# Substitutions in a helical minibinder against the minor capsid protein

The binder covered a largely polar surface of the minor capsid protein, made of threonine-rich strands and an adjoining loop.

Target sequence: MQLSLYPKDPVNPTSITLNQKTATGQVGATKQLTASVEPSDADDKTVNWKSSADEVAKVDDTGLVTLVTAGHATITATTTNGLEATCAVTVSEAS

Starting binder, 75 residues: SSNLSRRERRILRRIQRIIIRLHDINAAIYTAVSRALQRTSSRRLRRILRRLRDILNAIDPIFMRIFRFIERLLA

In silico complex, binder last:
Amino acid sequence: MQLSLYPKDPVNPTSITLNQKTATGQVGATKQLTASVEPSDADDKTVNWKSSADEVAKVDDTGLVTLVTAGHATITATTTNGLEATCAVTVSEAS
Amino acid sequence: SSNLSRRERRILRRIQRIIIRLHDINAAIYTAVSRALQRTSSRRLRRILRRLRDILNAIDPIFMRIFRFIERLLA
């Protein structure tokens, strides 16, 4: 009997997606990226965020991107088991 | 180099700002569809919502292409 004496096998993430594959904006704007991790009942749905160029676009622990300087950056969301999704960001000067 | 007048540049910048807003709306619709998928068990509605999400994903890079085209003209 497996009841209560053994923990169940972990449910691992099998995919991660972002609400957008690209983002555009001007210096000073923010963009909220939203990650969806499947399956919905995965045990560890933690998402780590990074930017390829913090001086162009920064991202915080919630996926909020701040557009800092004109240029290009890639924002990557990663699950603890190594699944990745990206958003290509292009920042222009404020008019 | 570009031969654009000052007025032509202002018009292109205005169009570009509209494209930025439309791109943001596309992302917001995607988010709303994803949340609806989490809340519904209807097989028919789930199929419709998944197809809508696929369409929004296909549209997303078009906004970046328009944005970058305008950037090249203004460069």

On the binder's first helix, Ile20 and His23 lay along the target strand from Thr22 to Gly25, Asp24 paired with target Lys31, and Ala27, Tyr30 and Thr31 met the target loop at Asn19 and Gln20. On the second helix, Asp60 hydrogen-bonded to target Lys21 and Thr22, while Met64, Phe67 and Arg68 together covered target Thr22, Thr24 and Thr90.

All structures and binding effects were computed, and none was measured. Each round was compared with its parent, the best design up to that point.

1. Met64Leu left the binder's predicted affinity about unchanged. Methionine had rested against target Thr22, Thr24 and Thr90, whereas the shorter leucine reached only Thr22. Elsewhere, binder Arg13 picked up target Ser95 and binder Asn57 met target Lys21. Either those contacts compensated or methionine's wider reach was worth little, and the starting design remained the parent.

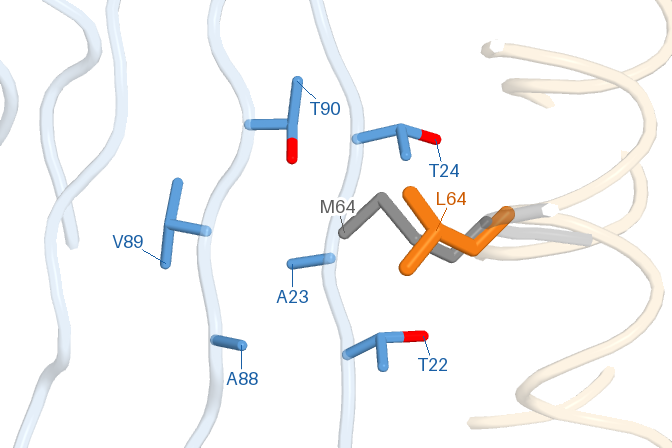
Met64Leu near target Thr22, Thr24 and Thr90, with the old side chain gray, the new one orange and target residues blue. Each close-up shows one of several predicted models, with close polar atoms joined by dashes; the text counts only contacts that most of the models share.

2. The Asn57Asp and Asp60Lys pair hurt predicted binding severely. In the parent, Asn57 had only grazed target Lys21, but Asp60 had hydrogen-bonded to the backbone of target Lys21 and Thr22 and to the Thr22 side chain. Lysine cannot accept hydrogen bonds as a carboxylate does, which suggested a cause. However, the variant could not be placed reliably on the target, and this round did not separate the substitutions.

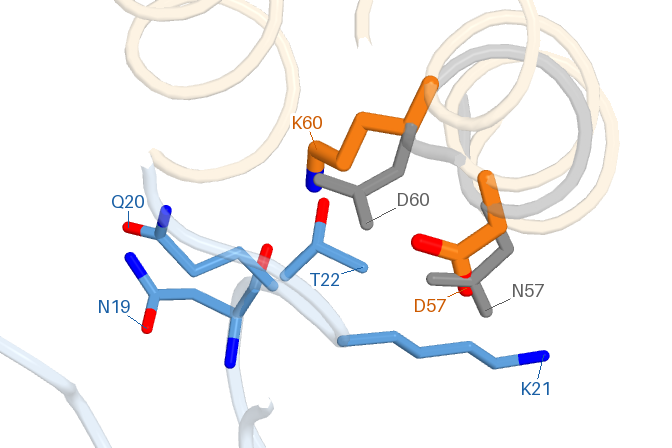
Asp60Lys and Asn57Asp, laid onto the parent's pose beside target Asn19 through Thr22.

3. Under Met64Thr, modelled binding to the target was better. Threonine gave up methionine's contact with target Thr90, stayed against Thr22 and Thr24, and added a hydrogen bond to Thr22. Binder Asp60 also settled against target Thr22, and binder Arg68 against target His72. Since leucine had brought no gain, a small side chain with a hydroxyl probably suited these threonines better than a purely hydrophobic one. This variant became the parent.

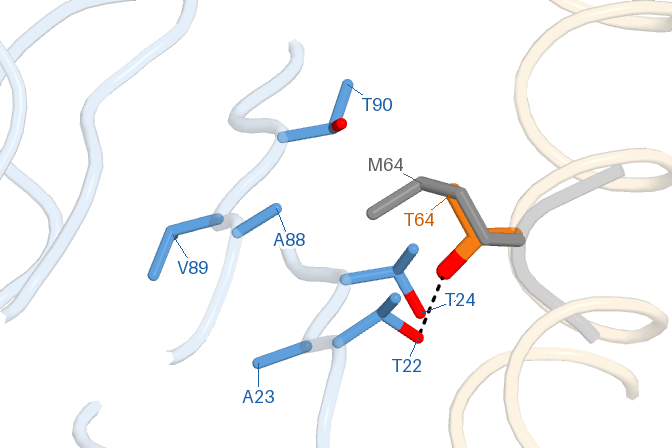
Met64Thr beside target Thr22, Thr24 and Thr90.

4. Once Leu52Met and Asn57Asp were made, the predicted interaction was strengthened. Binder position 52 had no consistent target contact before or after, while Asp57 turned a marginal approach to target Lys21 into packing and a salt bridge. The gain came despite lost packing of binder Arg17, Ile20 and Arg68 on target Gln26, Thr24 and His72, respectively. The charge pair was a plausible explanation, though Met52 could have contributed indirectly. Both substitutions were carried forward.

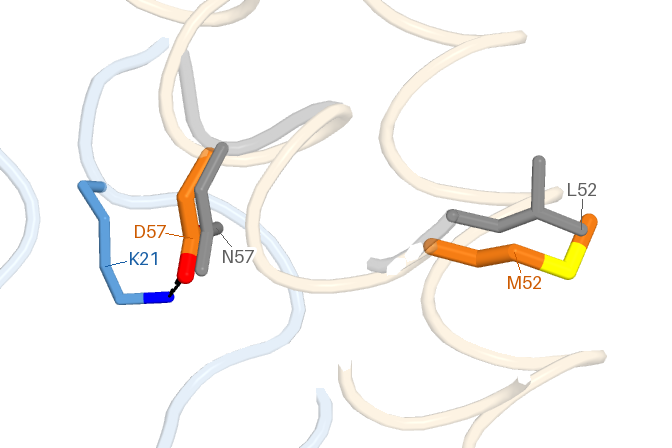
Asn57Asp and Leu52Met, shown with target Lys21.

5. With Arg13Val and Tyr30Arg, the binder was predicted to bind far less readily. Valine kept the contact with target Ser95. Tyr30 had lain against target Leu18 and Asn19, but arginine retained only Asn19. The binder also shifted, losing the Asp57 salt bridge to target Lys21 and the Glu71 contact with target Ser92. The aromatic ring may have helped seat the helices, although neither substitution was tested alone.

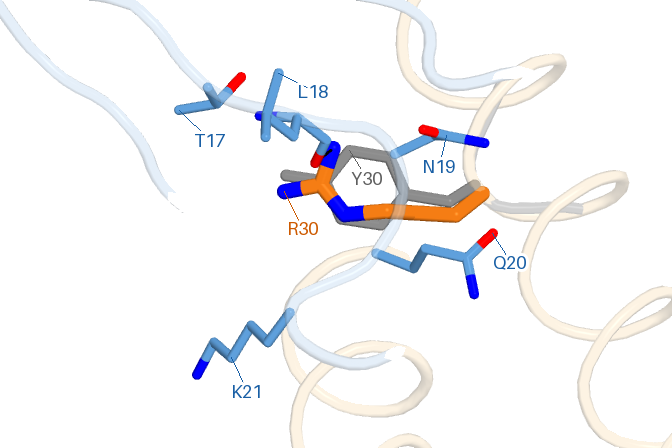
Tyr30Arg near target Leu18, Asn19 and Lys21.

6. Arg53Met kept computed affinity about where it was. Arginine had formed a salt bridge with target Glu38, and methionine found no lasting partner. Binder Ile20 and His23 gained packing on target Thr24, as did binder Arg68 on target His72, while Asp60 lost its bond to the target Lys21 backbone. The Glu38 pairing therefore seemed dispensable, and the parent was retained.

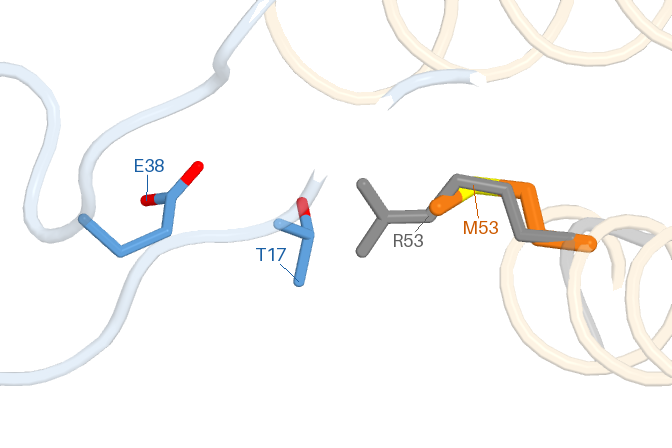
Arg53Met with target Thr17 and Glu38.

7. The combination of Tyr30Asn and Ser34Thr did great harm to predicted binding. The parent's Tyr30 had covered target Leu18 and Asn19, whereas its Ser34 had scarcely reached target Ser36. No dependable arrangement emerged for the variant, so its contacts could not be read. Another large loss involving Tyr30 suggested that the ring mattered, but a second substitution again prevented a firm assignment.

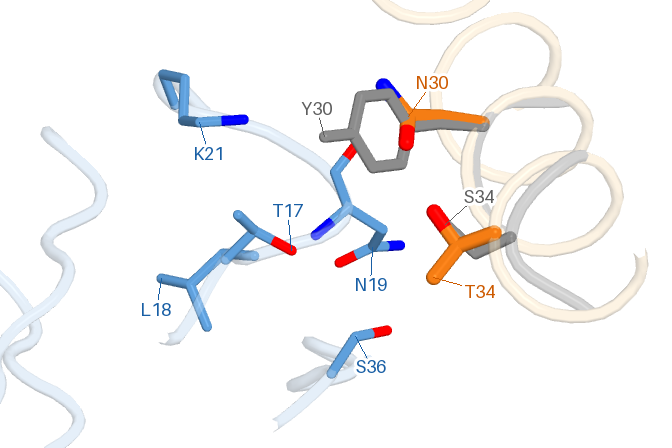
Tyr30Asn and Ser34Thr, overlaid on the parent's pose near target Leu18, Asn19 and Ser36.

8. Under Asp57Leu, expected binding was far worse. Leucine removed the charge that had paired with target Lys21, and the binder's placement became uncertain. The missing salt bridge was probably only part of the reason, because earlier designs had docked with neutral Asn57. A branched hydrophobic side chain may also have been a poor neighbor for the charged lysine.

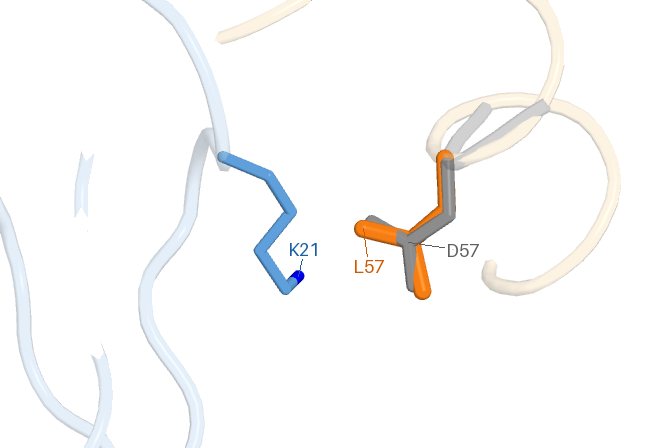
Asp57Leu, superimposed on the parent's pose next to target Lys21.

9. Once Glu71Ile was introduced, the modelled interaction grew stronger. Both side chains touched target Ser92, and the only added contact was between binder His23 and target Thr24, so the contacts did not fully explain the gain. Isoleucine may have covered this end of the strand without the cost of stripping water from a carboxylate. The variant became the new parent.

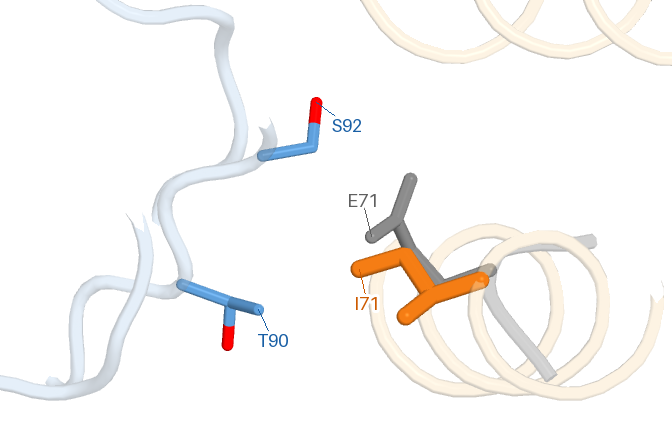
Glu71Ile beside target Thr90 and Ser92.

10. Carrying Asp60Ser and Phe67Ser, the binder was expected to engage the target much less readily. Ser60 still hydrogen-bonded to target Thr22 but no longer held the Lys21 backbone. Phe67 had spanned target Thr24, Gly25, Thr90 and Ser92, of which Ser67 kept only Thr24. New contacts from binder Gln16 to target Ser92 and binder Ile20 to target Gln26 did not make up the difference. Either truncation, or both, could have caused the loss.

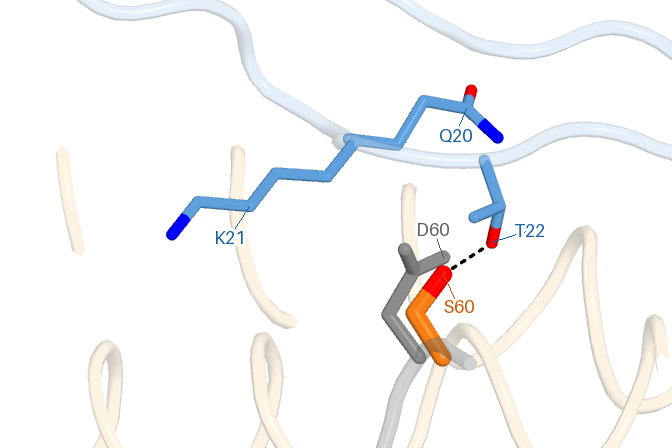
Asp60Ser beside target Gln20, Lys21 and Thr22.

11. Arg13Leu and Arg68Ala together left predicted affinity essentially the same. Leucine took over arginine's contact with target Ser95, while Ala68 lost the hydrogen bond to target Thr90 and made no regular contact in its place. That bond apparently added little, unless Leu13 offset its removal. Neither substitution was carried forward.

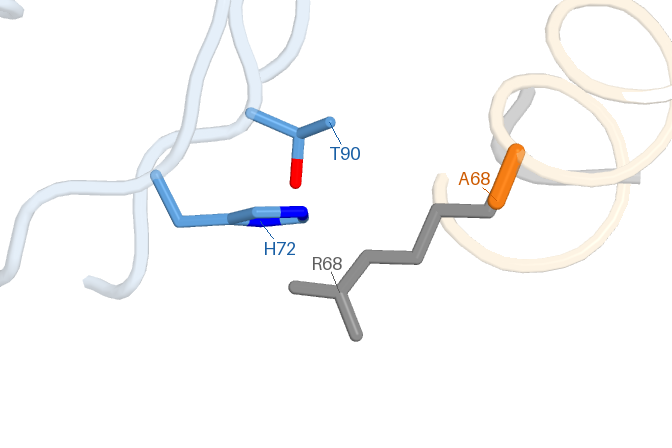
Arg68Ala near target His72 and Thr90.

12. The Asp60Arg and Arg68Ser substitutions sharply reduced computed binding. They replaced the side chains bonded to target Lys21 and Thr22 and to target Thr90, respectively, and the variant yielded no trustworthy pose. Because losing Arg68 had been tolerated in round 11, Asp60Arg was the likelier cause. A long, positive side chain would be ill suited to a site where a short carboxylate had accepted backbone hydrogen bonds.

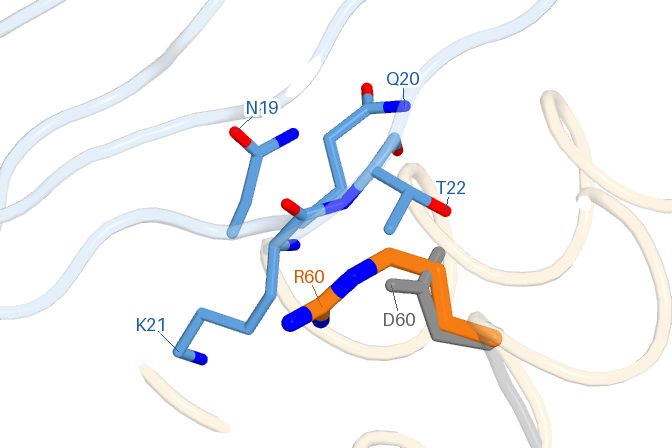
Asp60Arg, laid onto the parent's pose near target Gln20, Lys21 and Thr22.

13. Under Arg13Lys, predicted binding was practically unaffected. Arginine had leaned on target Ser95, the last residue of the chain, and lysine only brushed it. Together with the leucine variant, this suggested that the peripheral contact did not depend on arginine. The parent kept Arg13.

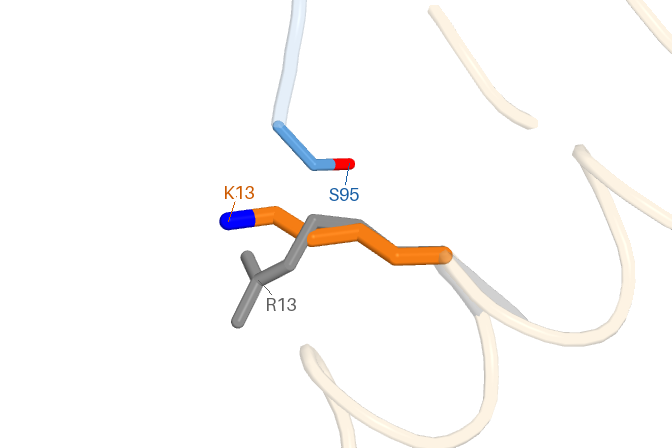
Arg13Lys next to target Ser95.

14. Once Ala27Met and Ser34Val were made, the modelled interaction was badly undermined. Ala27 had sat against target Gln20, and Ser34 had made only glancing contact with target Ser36. The variant's position on the target was unresolved. Methionine may have crowded the target loop, or beta-branched valine may have disturbed the helix, and the paired test could not distinguish these possibilities.

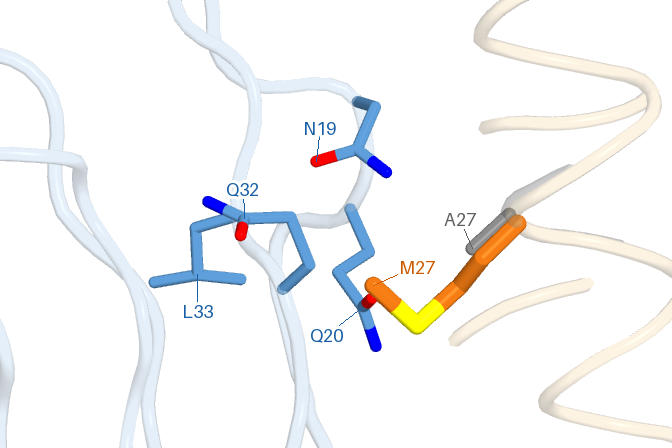
Ala27Met, overlaid on the parent's pose near target Asn19, Gln20, Gln32 and Leu33.

15. With Ile20His, the binder was predicted to bind less readily. Isoleucine's packing on target Thr24 and Gly25 gave way to a hydrogen bond with the Thr24 backbone. One helical turn away, binder His23 lost its packing on target Ala23 and Thr24 and its hydrogen bond to Thr24. Binder Tyr30, Gln38 and Arg50 gained contacts with target Thr17, Ser40 and Glu38, respectively, but these apparently counted for less than close fit along the central strand.

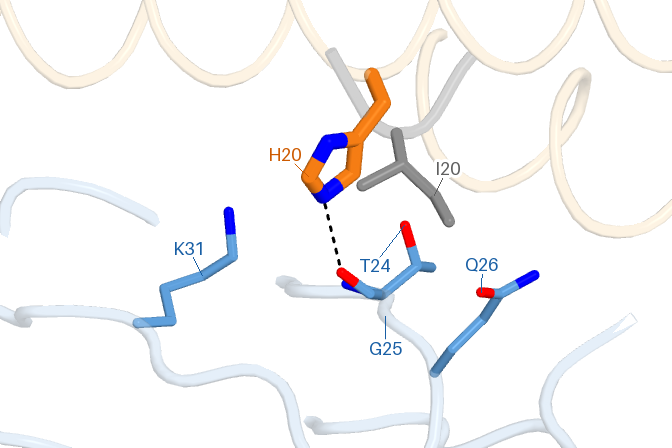
Ile20His beside target Thr24, Gly25 and Gln26.

16. Ala27Asp lowered the binder's computed affinity. Aspartate kept alanine's contact with target Gln20 and added a hydrogen bond to it, and binder Ile20 reached target Gln26. Meanwhile, binder Asp60 lost its bond to the target Lys21 backbone. That same loss had been tolerated in round 6, so the cost may have come from fitting a larger, charged group against the loop. The parent was kept.

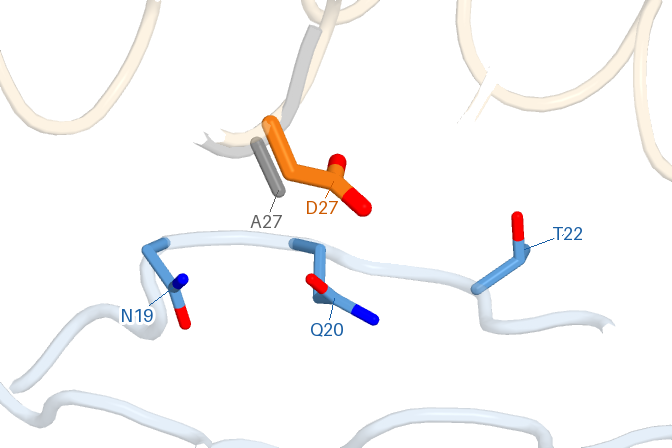
Ala27Asp near target Asn19, Gln20 and Thr22.

The best design overall was the round 9 variant, which carried Leu52Met, Asn57Asp, Met64Thr and Glu71Ile. Its predicted binding was far better than that of the start, and its interface was modelled with confidence.

Final sequence: SSNLSRRERRILRRIQRIIIRLHDINAAIYTAVSRALQRTSSRRLRRILRRMRDILDAIDPIFTRIFRFIIRLLA

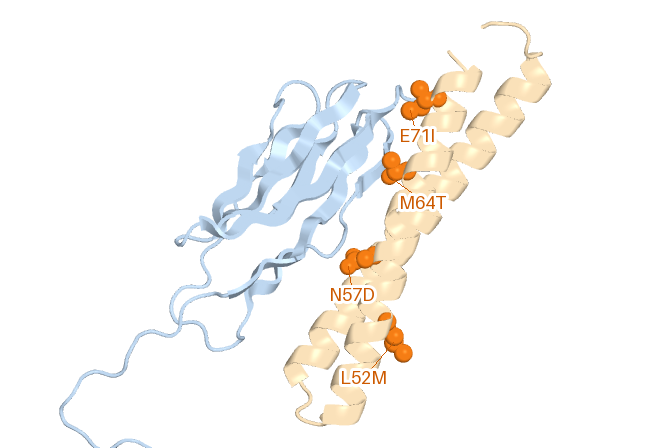
The whole final complex, with the target pale blue, the binder pale orange and side chains that differ from the start as orange spheres.

For this target, the predictions favored short polar side chains where the second helix met the loop and adjoining strand: Asp57 for target Lys21, Asp60 for the backbone of target Lys21 and Thr22, and Thr64 for target Thr22. Farther along the strands they favored hydrophobic cover from binder Ile20, Ile71 and probably Phe67. Against the loop, they preferred a small Ala27 and probably an aromatic Tyr30, though both aromatic residues were only ever replaced alongside another position. Binder His23, Asp24 and Thr31 supplied further polar contacts but were never varied.

The binder's arginines at 13, 53 and 68 appeared to offer the most freedom. The predictions disfavored leucine at 57, histidine at 20, aspartate at 27 and every paired substitution that removed Asp60. They rewarded the added hydrogen bond of a small side chain at 64, but not those made by polar replacements for the close nonpolar contacts at 20 and 27.